User: The target is a PAS fold-3 domain-containing protein from a Spirochaetota bacterium: MVKKTHNIKIQVEDRKKPGAPVYASFMDSLSGMVYMCEGSYPWAMKSVSGGCLGLTGYPTSALVEDRKVSFRGLIIPDDKNYVNEKIRFAIKQGSPFEVVYRLRDINGNEKWVLEKGKGVYSVTGELESIEGFVTDEGCGSRKKN

The starting minibinder is: EDLLEAFLRLIASISDRTIRRSLKELMKAVRAAEEFLEKIENDDDDEEIDELAEALREMLFVLKIFRRFVPSSDFDELMKAFEKVIKEVEKRR

Co-folded model of the target and the binder:
Amino acid sequence: MVKKTHNIKIQVEDRKKPGAPVYASFMDSLSGMVYMCEGSYPWAMKSVSGGCLGLTGYPTSALVEDRKVSFRGLIIPDDKNYVNEKIRFAIKQGSPFEVVYRLRDINGNEKWVLEKGKGVYSVTGELESIEGFVTDEGCGSRKKN
Amino acid sequence: EDLLEAFLRLIASISDRTIRRSLKELMKAVRAAEEFLEKIENDDDDEEIDELAEALREMLFVLKIFRRFVPSSDFDELMKAFEKVIKEVEKRR
Repeated sequence: MVKKTHNIKIQVEDRKKPGAPVYASFMDSLSGMVYMCEGSYPWAMKSVSGGCLGLTGYPTSALVEDRKVSFRGLIIPDDKNYVNEKIRFAIKQGSPFEVVYRLRDINGNEKWVLEKGKGVYSVTGELESIEGFVTDEGCGSRKKN
Repeated sequence: EDLLEAFLRLIASISDRTIRRSLKELMKAVRAAEEFLEKIENDDDDEEIDELAEALREMLFVLKIFRRFVPSSDFDELMKAFEKVIKEVEKRR
């Protein structure tokens, strides 16, 4: 008899309890993340998509709610000033930015990423937030960091 | 409204390889969510509905961000369809 028709609370289907829903698994495996971050330095993340897990190894809660990890802090030291200057310049011009740089993920692996972003400005012209996305620049197969 | 058809039109119109790839990946998540939604109409609980609504909002978030970089009427149409589905799912709580 199909157990789904039982009227008695015999929930022996615990063994059929699925893992994470398939749609959520697909969201976590996206090859990049979209984000919204604060407009003031150090541009802390306000929201990120689940693709951050595949990109950085950290879940969304670690980057946003708990702030145990700063996304901008994952940029390798040699690239940090370059990335910051690119962002600041684009924001000053009111234009979108595109920058390629290296991240170090939770496992210590370096990977190249492409980031595209745009500022969100108030009616008075003040930067309220930055929105954009970061994707693996096809460098996920690099041998080692 | 047919989310998958709207997705296919959008994907066909996008030349940015990164966004196009991400949209194809997102479409898989949308298909899985629609299949899940059909199943839960019969005997679901509020926790599963809440999880679905959260996932749909995340999918919409991705679309909203990509739209800022590649504006298209196909994005607007798809986002409107998403908003309708999210409202339907949230009414079931």

Where do they meet?

Expert: Binder helix 2 and part of helix 3 lie against a target helix bearing Y23, F26 and M27. Helix 3 also crosses the target's sheet, covering V34 and F133 near the charged K116, K118 and E131. All structures here are computed, and each verdict on binding is a prediction from the modelled interface, not a measurement.

User: What does A32E/A33L/F66T do to the binder?

Expert: Originally, A32 touches target V22, Y23 and F26, A33 touches Y23, and F66 rests on V34 and F133. The variant is predicted to be very harmful. E32 and L33 reach only target F26, and T66 has no stable partner. Burying a charge and removing an aromatic ring could both be costly, but their effects cannot be separated.

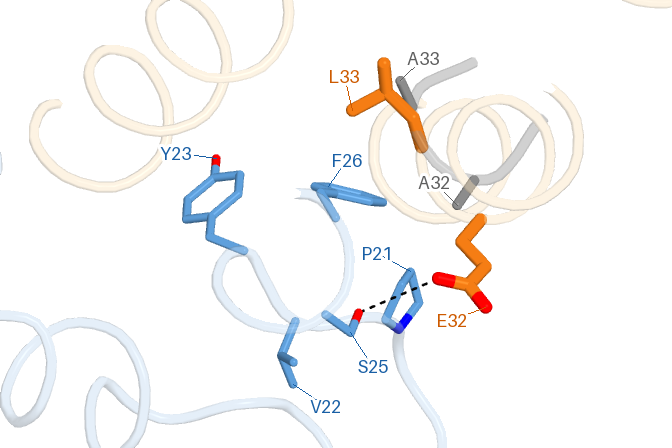
A32E/A33L near target V22, Y23 and F26, with old side chains gray, new ones orange and target residues blue. Each close-up shows one of several predicted models, with close polar atoms joined by dashes; the description keeps to bonds found in a majority of the models.

User: What about K28P/F66Y?

Expert: K28 lies against target F26, and F66 against V34 and F133. This pair is predicted to be helpful, and it becomes the working design. P28 and Y66 keep those partners, while binder A29, A32 and A33 each lose a contact. Tyrosine preserves the ring that threonine lacks, but the contacts do not explain the gain, especially as proline usually strains a helix.

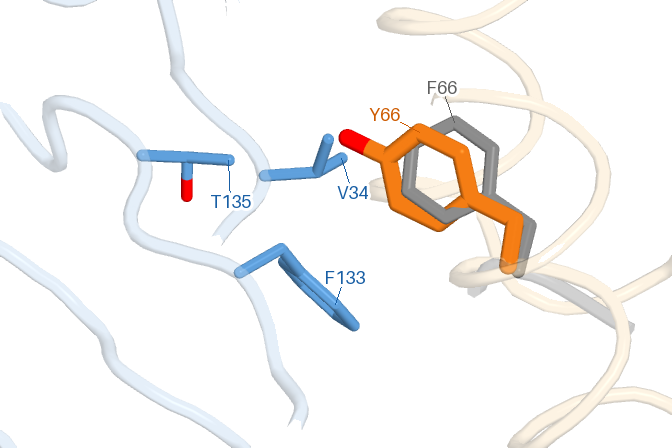
F66Y beside target V34, F133 and T135.

User: And A32L/F61W on that design?

Expert: A32 now touches target Y23, while F61 spans V34, Y35 and S47 through S49. The prediction is that the mutations are harmless, with no gain, so neither is kept. Both larger side chains retain the same partners, suggesting spare room, and binder R21 gains a salt bridge to target E137.

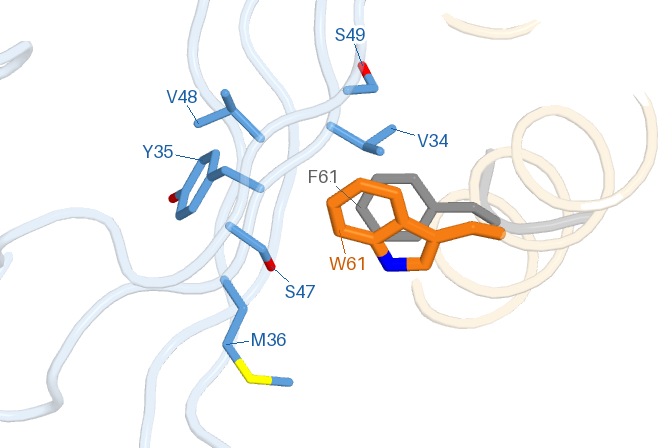
F61W among target V34, Y35, S47, V48 and S49.

User: How does A32L/F36D/V62I fare?

Expert: A32 contacts target Y23, F36 only grazes P21 and Y23, and V62 sits on V34. Together they are predicted to be helpful, and all three join the working design. L32 covers target V22, Y23 and F26, D36 hydrogen-bonds to Y23, and I62 extends to S49. Binder A33 also regains Y23. A closer fit around that tyrosine may contribute, though no single mutation can take the credit.

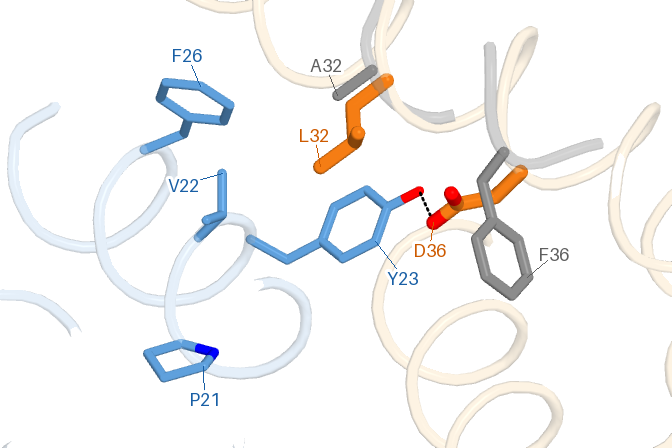
A32L/F36D near target P21, V22, Y23 and F26.

User: What happens with A29S/R68K?

Expert: A29 rests on target F26. R68 forms a salt bridge with E131, lies against K118, and hydrogen-bonds to K118 and G119 through backbone atoms. The variant is predicted to be harmless but no better, and is set aside. S29 only brushes the target helix. K68 loses the G119 bond but keeps the salt bridge and the K118 bond, which may be enough.

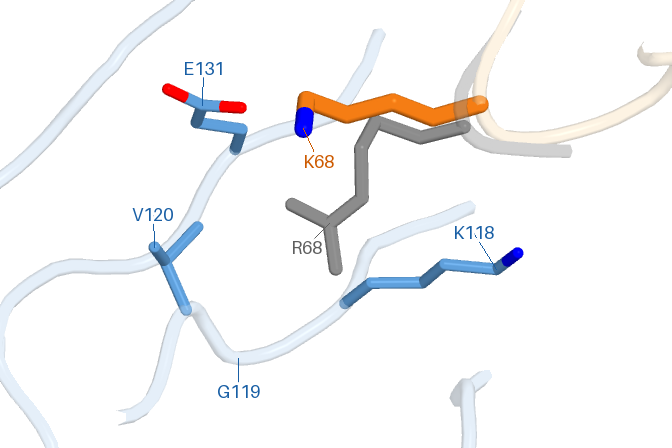
R68K beside target K118, G119 and E131.

User: And T18V/R68K?

Expert: T18 touches target L114 and T135, and R68 pairs with E131. These mutations are predicted to be neutral, leaving the working design as it is. Valine, similar in shape to threonine, keeps both partners, so the hydroxyl seems dispensable. K68 again holds the salt bridge.

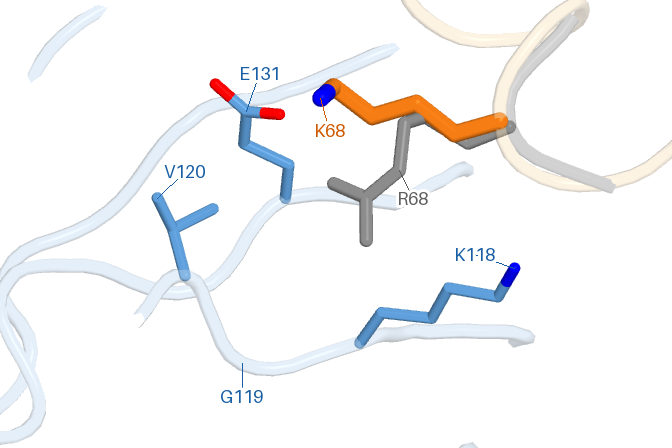
R68K with target K118, G119, V120 and E131.

User: What comes of F61W/R68K?

Expert: F61 covers the target patch around V34 and V48, while R68 reaches K118, G119 and E131. Predicted to be harmless, the pair brings no advance and is dropped. W61 meets the same five residues as phenylalanine, and K68 still pairs with target E131. The smaller ring apparently covers this patch well enough.

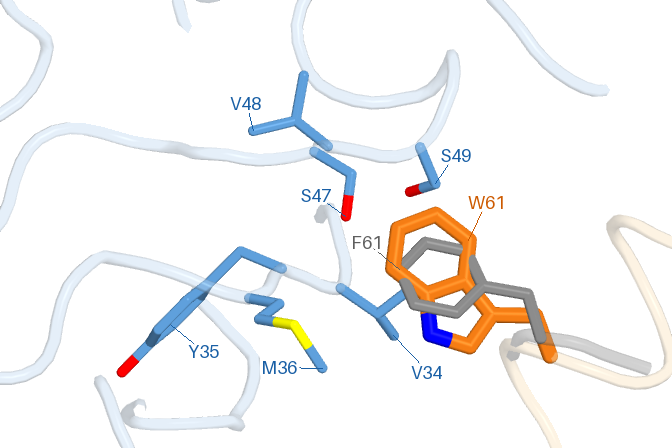
F61W against target V34, Y35 and S47 through S49.

User: How about E25R/D45W/F69Y?

Expert: E25 hydrogen-bonds to the side chain and backbone of target S31, D45 forms a salt bridge with K17, and F69 lies across K116 through K118, G132 and F133. This combination is predicted to be harmful and is rejected. R25 leaves S31 for target L30 and E137, and W45 has no lasting contact. Y69 keeps its packing and adds hydrogen bonds to the target backbone. The lost polar links plausibly outweigh the new ones, though Y69 cannot be cleared of blame.

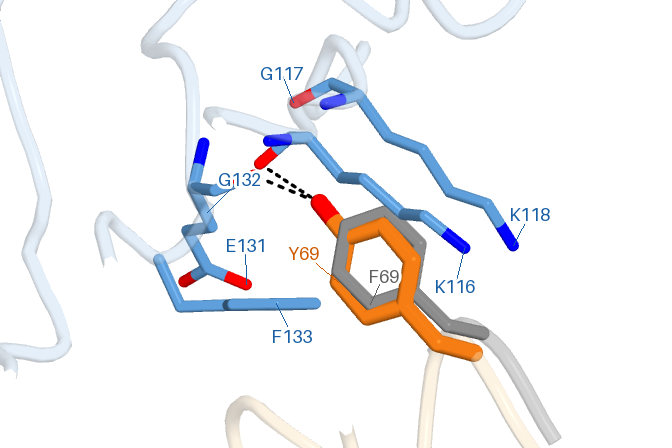
F69Y over target K116, G117, K118, E131, G132 and F133.

User: And D16E/E25N?

Expert: D16 makes a salt bridge with target K116, and E25 holds S31. The changes look modest but are predicted to be strongly harmful, and neither stays. The binder shifts, with its F7 and L8 meeting target W112 while its L26 and L32 lose M27 and Y23, respectively. E16 still reaches target K116 but approaches the like-charged E98, and N25 gives up S31. Either repulsion or the missing hydrogen bonds could underlie the shift.

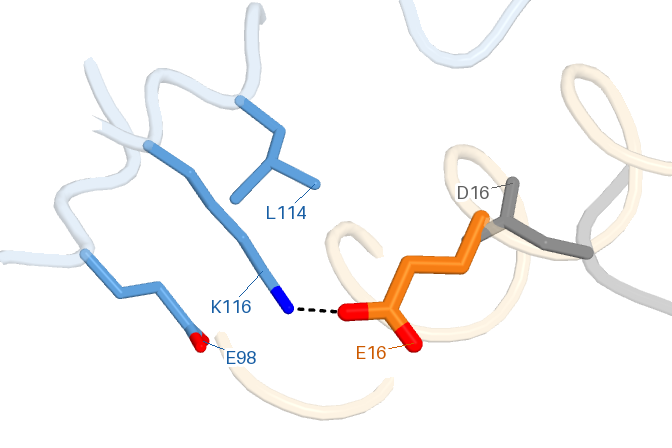
D16E near target E98, L114 and K116, with the old binder overlaid on the new pose.

User: What does T18V/E51D do?

Expert: T18 contacts target L114 and T135, and E51 contacts A20. The predicted effect is harmless, without enough benefit to adopt. V18 keeps only L114 here, and the shorter D51 just skims target Y23. The lost contacts probably contribute little.

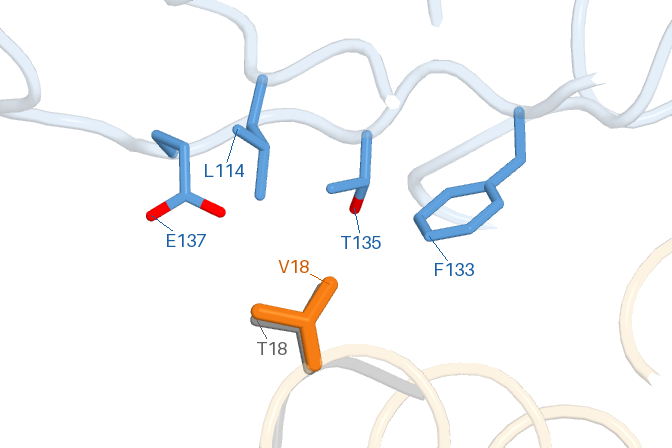
T18V near target L114, F133, T135 and E137.

User: And S22Q/A29S?

Expert: S22 hardly reaches target T135, and A29 sits on F26. This variant is predicted to be neutral and is not carried forward. The longer Q22 hydrogen-bonds to target S31 and the G32 backbone and lies against T135, while S29 again makes only faint contact. The new bonds may merely replace bonds to water.

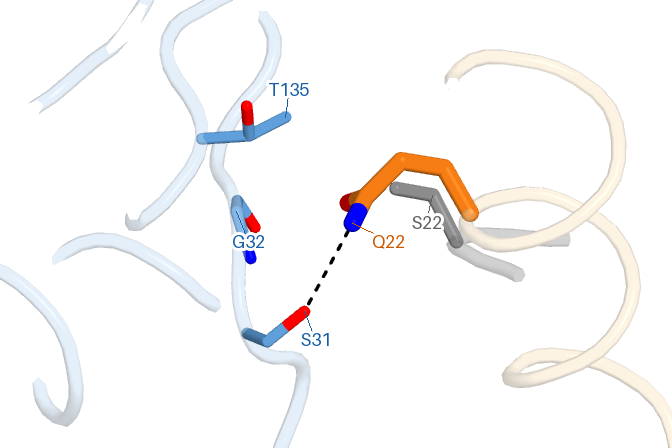
S22Q beside target S31, G32 and T135.

User: What of R68K/P71E?

Expert: R68 pairs with target E131, while P71, in a loop, has no consistent target contact. The two are predicted to be harmless, and the working design stands. K68 preserves the salt bridge and E71 finds no partner, so the interface presumably changes too little to matter.

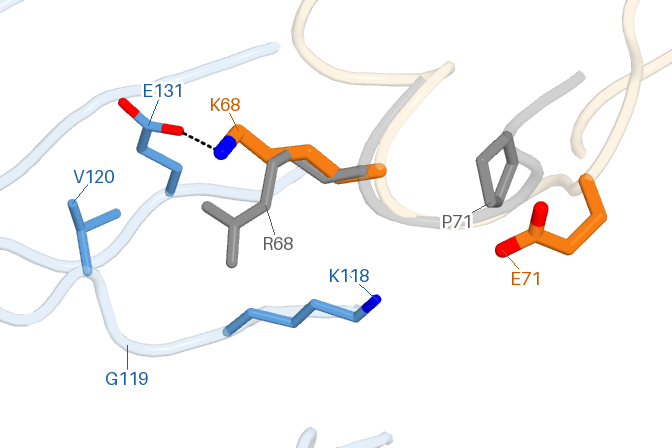
R68K next to target K118, G119 and E131.

User: Does E47R/R68K make a difference?

Expert: E47 has no steady partner on the target, and R68 engages K118, G119 and E131. Even with a charge reversal, the prediction is neutral, so nothing is adopted. R47 likewise stays clear of the target, probably making its charge unimportant, and K68 pairs with E131 as before.

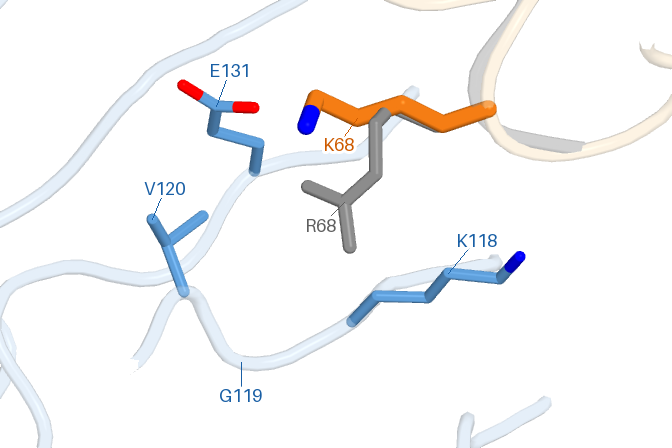
R68K alongside target K118, V120 and E131.

User: How does D16Q/I65L/R68K turn out?

Expert: D16 pairs with target K116, I65 fits against V34, E131 and G132, and R68 pairs with E131. The trio is predicted to be severely harmful and is discarded. No reliable binding pose emerges, so new contacts cannot be described. Since K68 is tolerated elsewhere, suspicion falls on Q16, which lacks the charge for a salt bridge, or on L65, whose different branching may fit the sheet poorly.

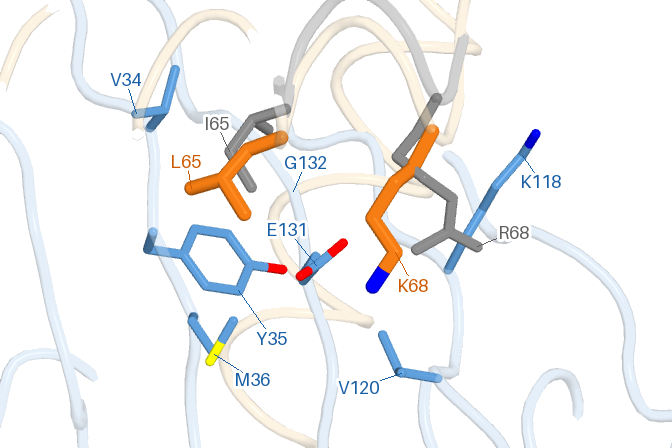
I65L/R68K near target V34, K118, E131 and G132, with the variant overlaid on the earlier design's pose.

User: And E51D/R68K?

Expert: E51 rests on target A20, and R68 bridges to E131. The predictions rate this pair harmless but no improvement, so it is left out. D51 only grazes target A20 and Y23, while K68 keeps the bridge. Position 51 again looks peripheral.

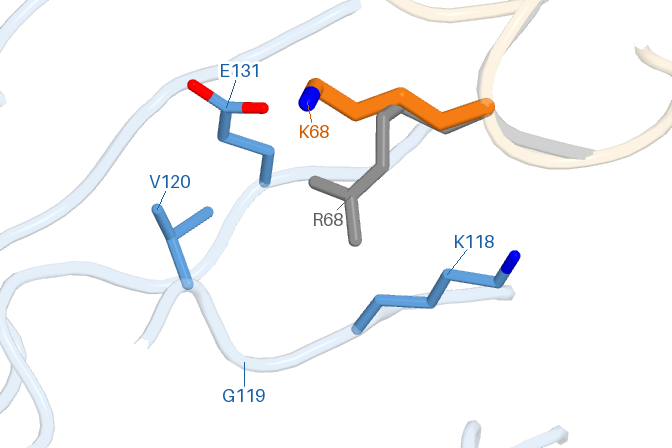
R68K near target K118, G119, V120 and E131.

User: What about R21E/L32W?

Expert: R21 lightly brushes target T135 and D136, while L32 covers V22, Y23 and F26. The outcome is predicted to be neutral, and the working design is unchanged. E21 has no stable contact and W32 keeps leucine's partners, though binder L26 and A33 lose target L30 and Y23, respectively. Extra bulk seems to fit without adding anything.

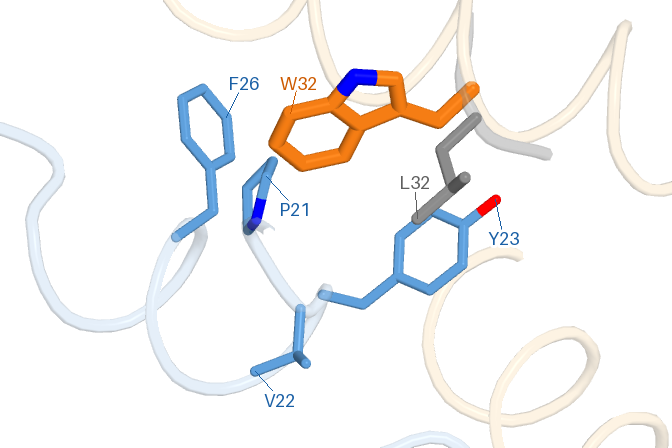
L32W against target P21, V22, Y23 and F26.

User: Which design comes out best overall?

Expert: The one carrying K28P/A32L/F36D/V62I/F66Y is predicted to bind far better than the start, with a confidently modelled interface. Its sequence is: EDLLEAFLRLIASISDRTIRRSLKELMPAVRLAEEDLEKIENDDDDEEIDELAEALREMLFILKIYRRFVPSSDFDELMKAFEKVIKEVEKRR

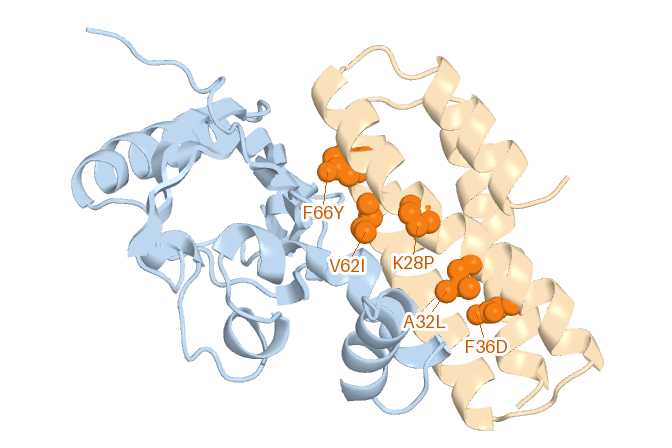
The final complex, with the target pale blue, the binder pale orange and the side chains that differ from the start as orange spheres.

User: So what does this target want from a binder?

Expert: The predictions favor nonpolar cover on two surfaces. On the target helix, Y23, F26 and M27 are met by binder L26, P28, L32, L52 and M59, with D36 offering Y23 a hydrogen bond. On the sheet, target V34, F133 and their neighbors suit aromatic rings at binder positions 61, 66 and 69 and isoleucines at 62 and 65.

Around these, the predictions favor keeping binder D16 for target K116, E25 for S31, D45 for K17, and either arginine or lysine at 68 for E131. Binder positions 18, 21, 22, 29, 47, 51 and 71 tolerate the substitutions tried, and tryptophan at 32 or 61 brings no evident benefit.

They argue against altering D16 or E25, since every variant that does so is predicted to lose ground. Glutamate at 32, leucine at 33 or 65, threonine at 66, tryptophan at 45 and tyrosine at 69 also warrant caution. Each appears only alongside other mutations, so its individual cost remains an inference.